Q: Which surface of the target, a bacterial DUF4359 domain-containing protein, does this antibody Fv cover?

The target sequence: MLAIALGGLVLAATAAEASSPDAWAKHEKEVISSCLKTSGLRNAQPVGKIVNFADDVGYDALLVRGNYPQAQMNNQVGQSLCLFNRKTRKAYTSEANQLKQPSTQSSQR

The starting heavy and light chains: VH: QVQLVQSGAEVKKPGASVKVSCKASGYNFIIYLMNWVRQAPGQGLEWMGWIFTYSGRTNYAQKVQGRVTMTADTSTSTAYMDLRSLRSDDTAVYYCARIDLSDGSDDDDDDDVWGQGTTVTVSS VL: DIVMTQTPLSLSVTPGQPASISCKSSQSLVDGSGNTELYWYLQKPGQPPQLLIYEASNRASGVPDRFSGSGSGTDFTLKISRVEAEDVGIYYCMQTLQTPYTFGQGTKVEIK

Computed backbone of the complex, before any changes:
Amino acid sequence: MLAIALGGLVLAATAAEASSPDAWAKHEKEVISSCLKTSGLRNAQPVGKIVNFADDVGYDALLVRGNYPQAQMNNQVGQSLCLFNRKTRKAYTSEANQLKQPSTQSSQR
Amino acid sequence: QVQLVQSGAEVKKPGASVKVSCKASGYNFIIYLMNWVRQAPGQGLEWMGWIFTYSGRTNYAQKVQGRVTMTADTSTSTAYMDLRSLRSDDTAVYYCARIDLSDGSDDDDDDDVWGQGTTVTVSS
Amino acid sequence: DIVMTQTPLSLSVTPGQPASISCKSSQSLVDGSGNTELYWYLQKPGQPPQLLIYEASNRASGVPDRFSGSGSGTDFTLKISRVEAEDVGIYYCMQTLQTPYTFGQGTKVEIK
Repeated sequence: MLAIALGGLVLAATAAEASSPDAWAKHEKEVISSCLKTSGLRNAQPVGKIVNFADDVGYDALLVRGNYPQAQMNNQVGQSLCLFNRKTRKAYTSEANQLKQPSTQSSQR
Repeated sequence: QVQLVQSGAEVKKPGASVKVSCKASGYNFIIYLMNWVRQAPGQGLEWMGWIFTYSGRTNYAQKVQGRVTMTADTSTSTAYMDLRSLRSDDTAVYYCARIDLSDGSDDDDDDDVWGQGTTVTVSS
Repeated sequence: DIVMTQTPLSLSVTPGQPASISCKSSQSLVDGSGNTELYWYLQKPGQPPQLLIYEASNRASGVPDRFSGSGSGTDFTLKISRVEAEDVGIYYCMQTLQTPYTFGQGTKVEIK
């Protein structure tokens, strides 16, 4: 009971103090850039929005899609899940082809 | 080739609006901020704001806050700057610029790209 | 707002001689990651600005090695070891530490 309230207040105060519009844009750009680079995919693009975990987890998550660079893959499309550590500012990726997009098709081309 | 190509010169009366376009090619449009910078005749450079094309988030200089709207169309890789309630001191060359905010990462960098400029003349 | 002050505002140089331009900021330009958010631009007559130096001391792609940037904190210098005719124009420093991003007043470099 008490720990949840204290944790929530600390988290909210920290986020509010760090979140100038410029700081958020620089952070988002860093997450995207790090994730695209770490994925190793050609023509890599972010898929959807960055997912921000709470500070006690300390990661941002982003799906990345692109083409496998190895010749034997014949430019097949791949998808990676990127985790960006907010403290160390390092990105980690793993193949995530089994993760599904939202099931609706109505908004697609 | 990486480039930004802007719309042509405009002549406007005070109180009108102008919308300048900036078409990007040769790079990943959605992962960079697009800045707008203007330069009045014989004057220095003045930053007007940016749009982060990934999120649509914007940040405007206080001097133009309330009169400017920056937008982006990711399907055409085109950024727009709409300036309303024009005054004679809005006469300037308007540039769009991809200014890479490298944060010490070893990016294979991404040098600046500037549009050719769009002259907007506001006269009575 | 961070004020950027350039000196001199005008500089007349004999070809082949060095030139030095100072830029001072009203506060430190070092960000939380230790990067210095200071850029140098050259605007040649009739052209848009072109990047010369990023993060205080790094030359942009294609910029000749006669250009060098130095400094940290609030005091920055752009040096041209041997000025050539193609270096004529107006030089600007710019900070991107915080919005609004701000430029120095410019330094016009001319050949004698």

A: It covers a helical face running from Pro21 to Leu36, the strand and loop from Gln45 to Ile50, and Arg89. Numbering is sequential along each chain, and residues not marked heavy or light are the target's. All structures and effects on binding here come from computation, not experiment.

Q: Heavy Ser55 grazes Glu28, and light Ser33 hydrogen-bonds to Arg89. What do heavy S55A and light S33D do?

A: The variant ranks worse than the parent sequence, meaning the best design so far. It has no reliable pose, so contacts cannot explain why.

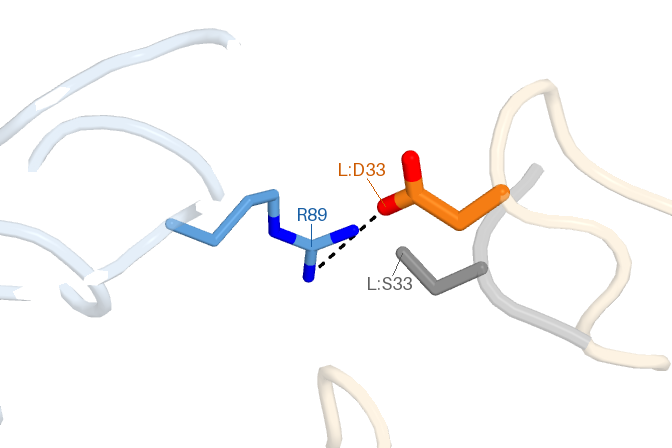
Light S33D near Arg89, with the old side chain gray, the new orange and target residues blue. Throughout, dashed lines are the polar contacts of just the one model drawn; the text counts only contacts that most of the models share.

Q: Heavy Tyr54 lies against Ile32 and Pro46 and hydrogen-bonds to the Gly48 and Ile50 backbone, while heavy Arg57 salt-bridges Glu28. What about heavy Y54F with R57L?

A: Binding is predicted to be weaker. The pose is uncertain, but removing the hydroxyl and positive charge probably costs those polar links.

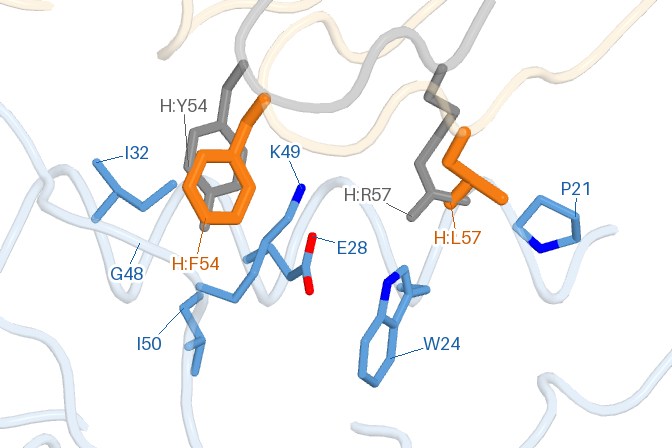
Heavy Y54F and R57L near Glu28, Ile32, Gly48 and Ile50.

Q: Heavy Ile30 rests on Gln45 and Pro46, and heavy Asn59 brushes Pro21 and Asp22. And heavy I30W with N59M?

A: The pair is predicted to be harmful. No dependable pose emerges; tryptophan may be too bulky beside the strand.

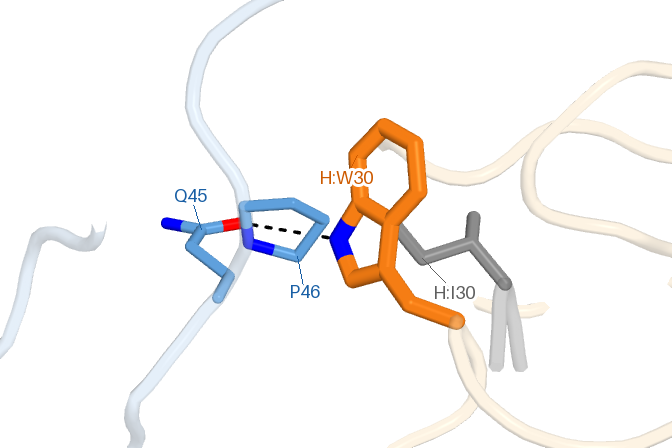
Heavy I30W near Gln45 and Pro46.

Q: Heavy Phe52 covers Ala25, Glu28 and Lys29, and light Tyr101 touches and hydrogen-bonds to Asp22. How do heavy F52M and light Y101P fare?

A: They rank worse, with placement unresolved. Losing either aromatic ring could loosen the fit against the helix.

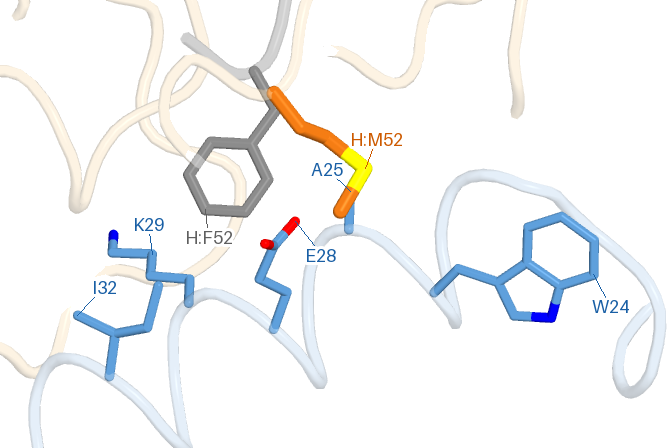
Heavy F52M near Ala25, Glu28 and Lys29.

Q: Heavy Ile31 sits against Ile32 and Leu36. What if heavy I31D accompanies light Y101K, replacing that Asp22 partner?

A: This is expected to be a much weaker binder. Its pose is unclear, though a carboxylate would suit that hydrophobic patch poorly.

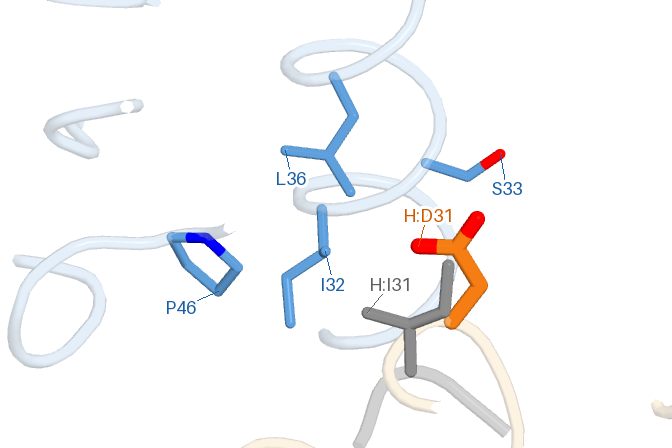
Heavy I31D near Ile32 and Leu36.

Q: Heavy Asn28 hydrogen-bonds to Gln45. Heavy Trp50 spans Pro21, Asp22 and Ala25, hydrogen-bonding to Asp22. What follows from heavy N28D and W50F?

A: The variant ranks far worse and lacks a trustworthy pose. Both substitutions remove a hydrogen-bond donor, which may matter.

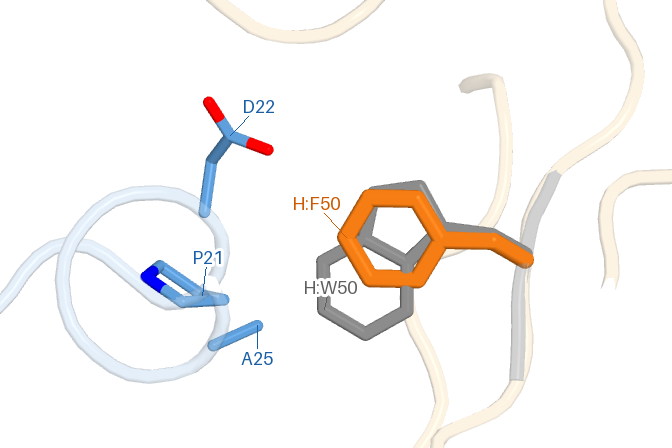
Heavy W50F, laid onto the parent pose, near Pro21, Asp22 and Ala25.

Q: Heavy Ser102 has no steady contact, heavy Asp103 grazes Arg89, and light Ser33 hydrogen-bonds to it. What about heavy S102F and D103R with light S33E?

A: This variant is predicted to bind much more tightly and becomes the parent sequence. In a shifted pose, heavy Phe102 lies across Asp22, Ala25, Lys26 and Lys29, light Glu33 salt-bridges Lys26 and Arg89, and heavy Arg103 has no steady partner. Added packing and charge pairing plausibly outweigh contacts lost elsewhere, but no substitution is isolated.

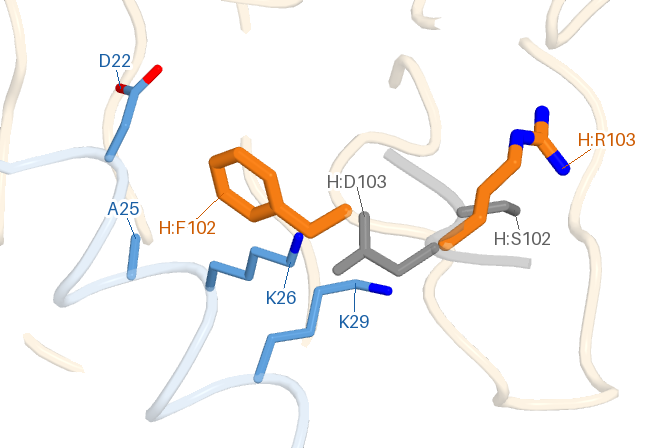
Heavy S102F and D103R in the new pose, near Asp22, Ala25, Lys26 and Lys29.

Q: Heavy Phe52 still covers the helix, heavy Asn59 now touches Pro21 and hydrogen-bonds to Asp22, and light Asp31 has no steady contact. And heavy F52V and N59W with light D31W?

A: They are predicted to be very harmful. The pose is unreliable, but valine probably cannot fill the ring's place.

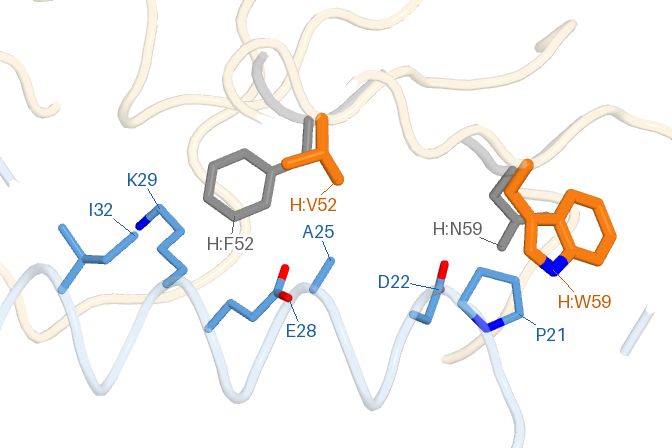
Heavy F52V and N59W, laid onto the parent pose, near Pro21, Asp22, Ala25 and Glu28.

Q: Heavy Ile30 touches Pro46, while heavy Trp50 and Phe52 lie along the helix. What do heavy I30M, W50K and F52Q do?

A: Predicted binding is far weaker. Heavy Met30 keeps Pro46 and heavy Lys50 salt-bridges Asp22, but heavy Gln52 only skims Ala25 and Glu28. A charge pair apparently cannot replace the aromatic packing.

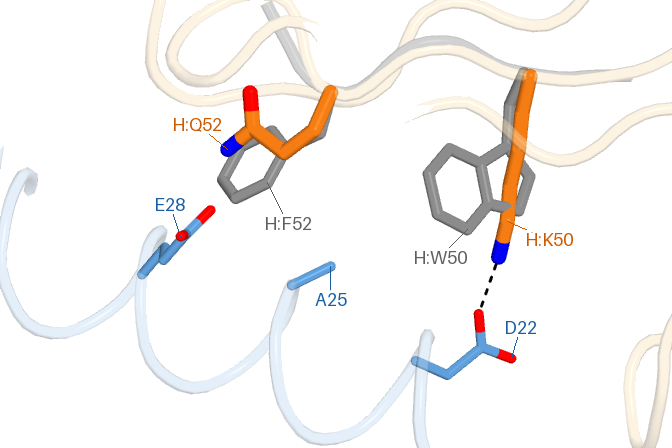
Heavy F52Q and W50K in the new pose, near Asp22, Ala25 and Glu28.

Q: Heavy Leu101 just reaches Lys29, and heavy Ser105 just reaches Arg89. How about heavy L101Q with S105P?

A: The pair ranks better and is carried forward. Both new residues touch the target only lightly, but heavy Asp106 gains contact with Ser34 and Lys37. Proline may stiffen the loop in a useful shape.

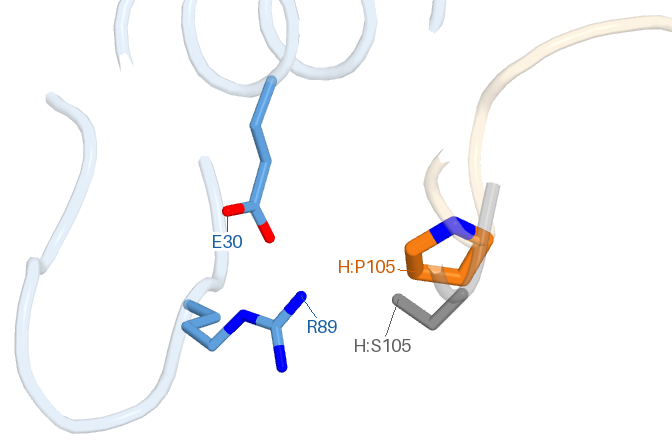
Heavy S105P near Glu30 and Arg89.

Q: Heavy Asp107 salt-bridges Lys29 and hydrogen-bonds to Ser33, and light Thr99 brushes Asp22. What about heavy D107H with light T99N?

A: The change is predicted to be harmless, with no gain, so the parent sequence stays. Neither new residue holds a contact, but a restored hydrogen bond from heavy Trp50 to Asp22 and added packing at Pro21 may compensate.

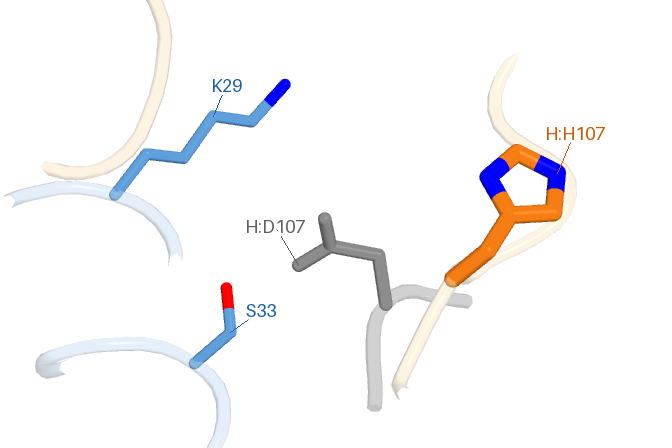
Heavy D107H near Lys29 and Ser33.

Q: Heavy Asp106 lies against Ser33, hydrogen-bonds to Ser34 and salt-bridges Lys37. Heavy Asp100 and light Asp31 lack steady contacts. And heavy D100E and D106P with light D31T?

A: A much weaker binder is expected. Heavy Glu100 pairs with Lys29 as heavy Asp107 lets go, while heavy Pro106 and light Thr31 hold nothing. Losing the grip on Ser34 and Lys37 is a likely cause.

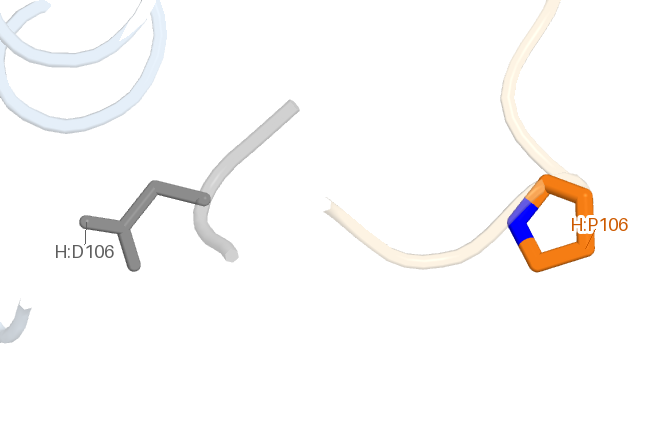
Heavy D106P in the new pose, with no target residue close enough to draw.

Q: Heavy Asn28 hydrogen-bonds to Gln45, and heavy Asn59 to Asp22. How do heavy N28D and N59Q compare?

A: They rank far worse. Heavy Gln59 keeps its bond and adds Pro21, but heavy Asp28 only grazes Ala44 and Gln45, and salt bridges to Lys26 and Lys37 vanish. Suspicion falls on N28D, present in both this drop and an earlier one.

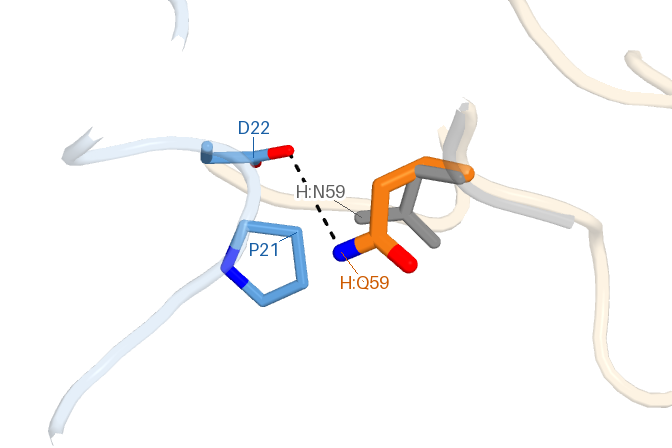
Heavy N59Q near Pro21 and Asp22.

Q: Heavy Ile31 contacts Ile32, Leu36 and Pro46, heavy Trp50 covers Pro21, Asp22 and Ala25, and light Glu33 pairs with Lys26 and Arg89. What about heavy I31D and W50E with light E33Q?

A: The variant is predicted to bind much more weakly. It docks differently: heavy Asp31 pairs with Arg65, heavy Glu50 has no steady partner, and light Gln33 meets Ser34, Thr38 and the Arg89 backbone. Charging the hydrophobic anchors probably undoes the original fit.

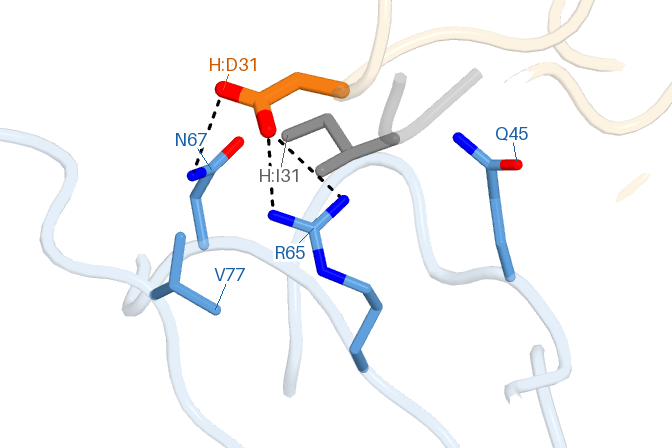
Heavy I31D in the new pose, near Gln45, Arg65, Asn67 and Val77.

Q: Heavy Ser55 hydrogen-bonds to Glu28, and heavy Asp100 has no steady contact. What do heavy S55N and D100N do?

A: They rank about the same and are not kept. Heavy Asn55 preserves the bond and heavy Asn100 stays free, which may explain the tolerance.

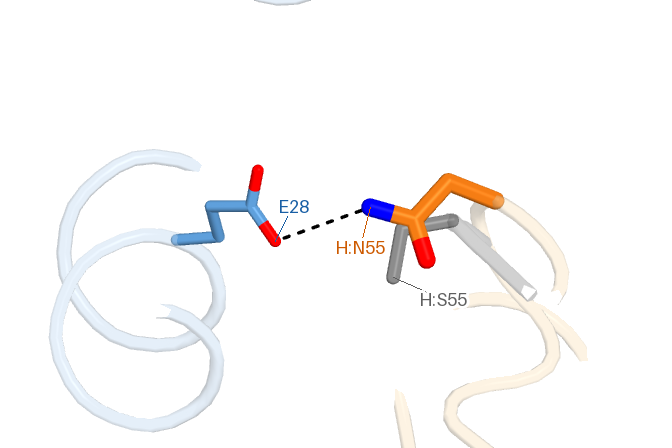
Heavy S55N near Glu28.

Q: Neither heavy Thr53 nor light Glu37 steadily touches the target. What about heavy T53P with light E37L?

A: The pair is predicted to be helpful and joins the parent sequence. Neither new residue makes steady contact, but heavy Trp50 and light Thr99 gain hydrogen bonds to Asp22, while light Glu33 loses Lys26. The benefit seems indirect, perhaps through loop shape.

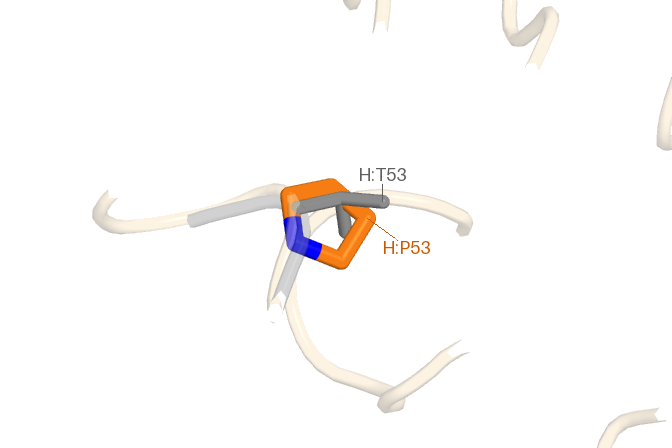
Heavy T53P, with no target residue close enough to draw.

Q: Heavy Asn28 hydrogen-bonds to Gln45, heavy Ser55 to Glu28, and heavy Tyr54 to the Gly48 and Ile50 backbone, while nestling against Ile32, Pro46 and Ile50. And heavy N28S, Y54S and S55T?

A: This ranks far worse. Heavy Thr55 keeps its bond, but heavy Ser28 loses Gln45 and heavy Ser54 scarcely reaches Ile32 and Pro46. Both serines are probably too short.

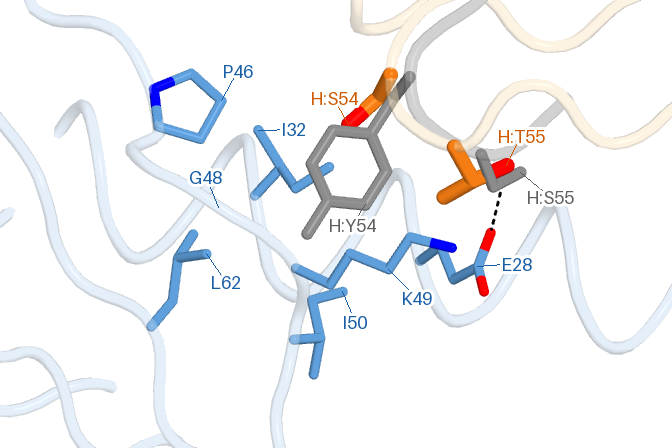
Heavy Y54S and S55T near Glu28, Ile32, Pro46, Gly48 and Ile50.

Q: Which design is best overall?

A: The one carrying heavy T53P, L101Q, S102F, D103R and S105P with light S33E and E37L. It ranks far better than the start, and its predicted interface is confident.

Its sequences are: VH: QVQLVQSGAEVKKPGASVKVSCKASGYNFIIYLMNWVRQAPGQGLEWMGWIFPYSGRTNYAQKVQGRVTMTADTSTSTAYMDLRSLRSDDTAVYYCARIDQFRGPDDDDDDDVWGQGTTVTVSS VL: DIVMTQTPLSLSVTPGQPASISCKSSQSLVDGEGNTLLYWYLQKPGQPPQLLIYEASNRASGVPDRFSGSGSGTDFTLKISRVEAEDVGIYYCMQTLQTPYTFGQGTKVEIK

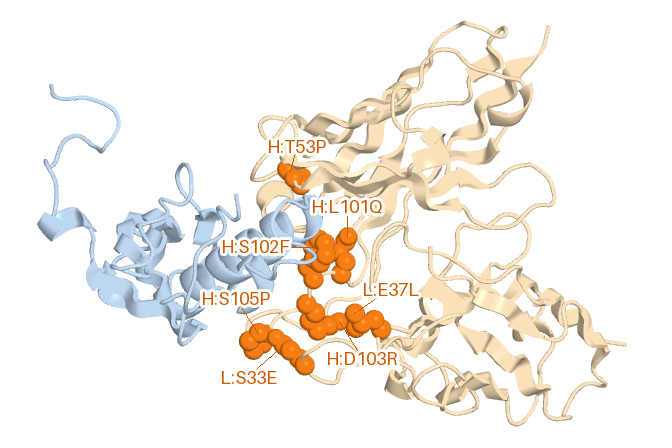
The final complex, target pale blue and binder pale orange, with side chains that differ from the start as orange spheres.

Q: What does this target want from a binder?

A: The predictions favor aromatic rings along the helix at heavy 50, 52 and 102, and a hydrophobic heavy Ile31 against Ile32 and Leu36. Heavy Tyr54 supplies both packing and a hydroxyl for the loop backbone, and heavy Asn28 an amide for Gln45.

Around these, they favor complementary polar groups: heavy Asp106 for Ser34 and Lys37, light Glu33 for Arg89, heavy Arg57 for Glu28, and hydrogen-bond donors around Asp22. Prolines at heavy 53 and 105 may help shape the loops, while heavy 55 and 107 appear more tolerant.

They disfavor shrinking or charging the hydrophobic anchors, even for a new salt bridge, and replacing heavy Asn28 or Asp106. Because substitutions always came in groups, each position's role remains an inference.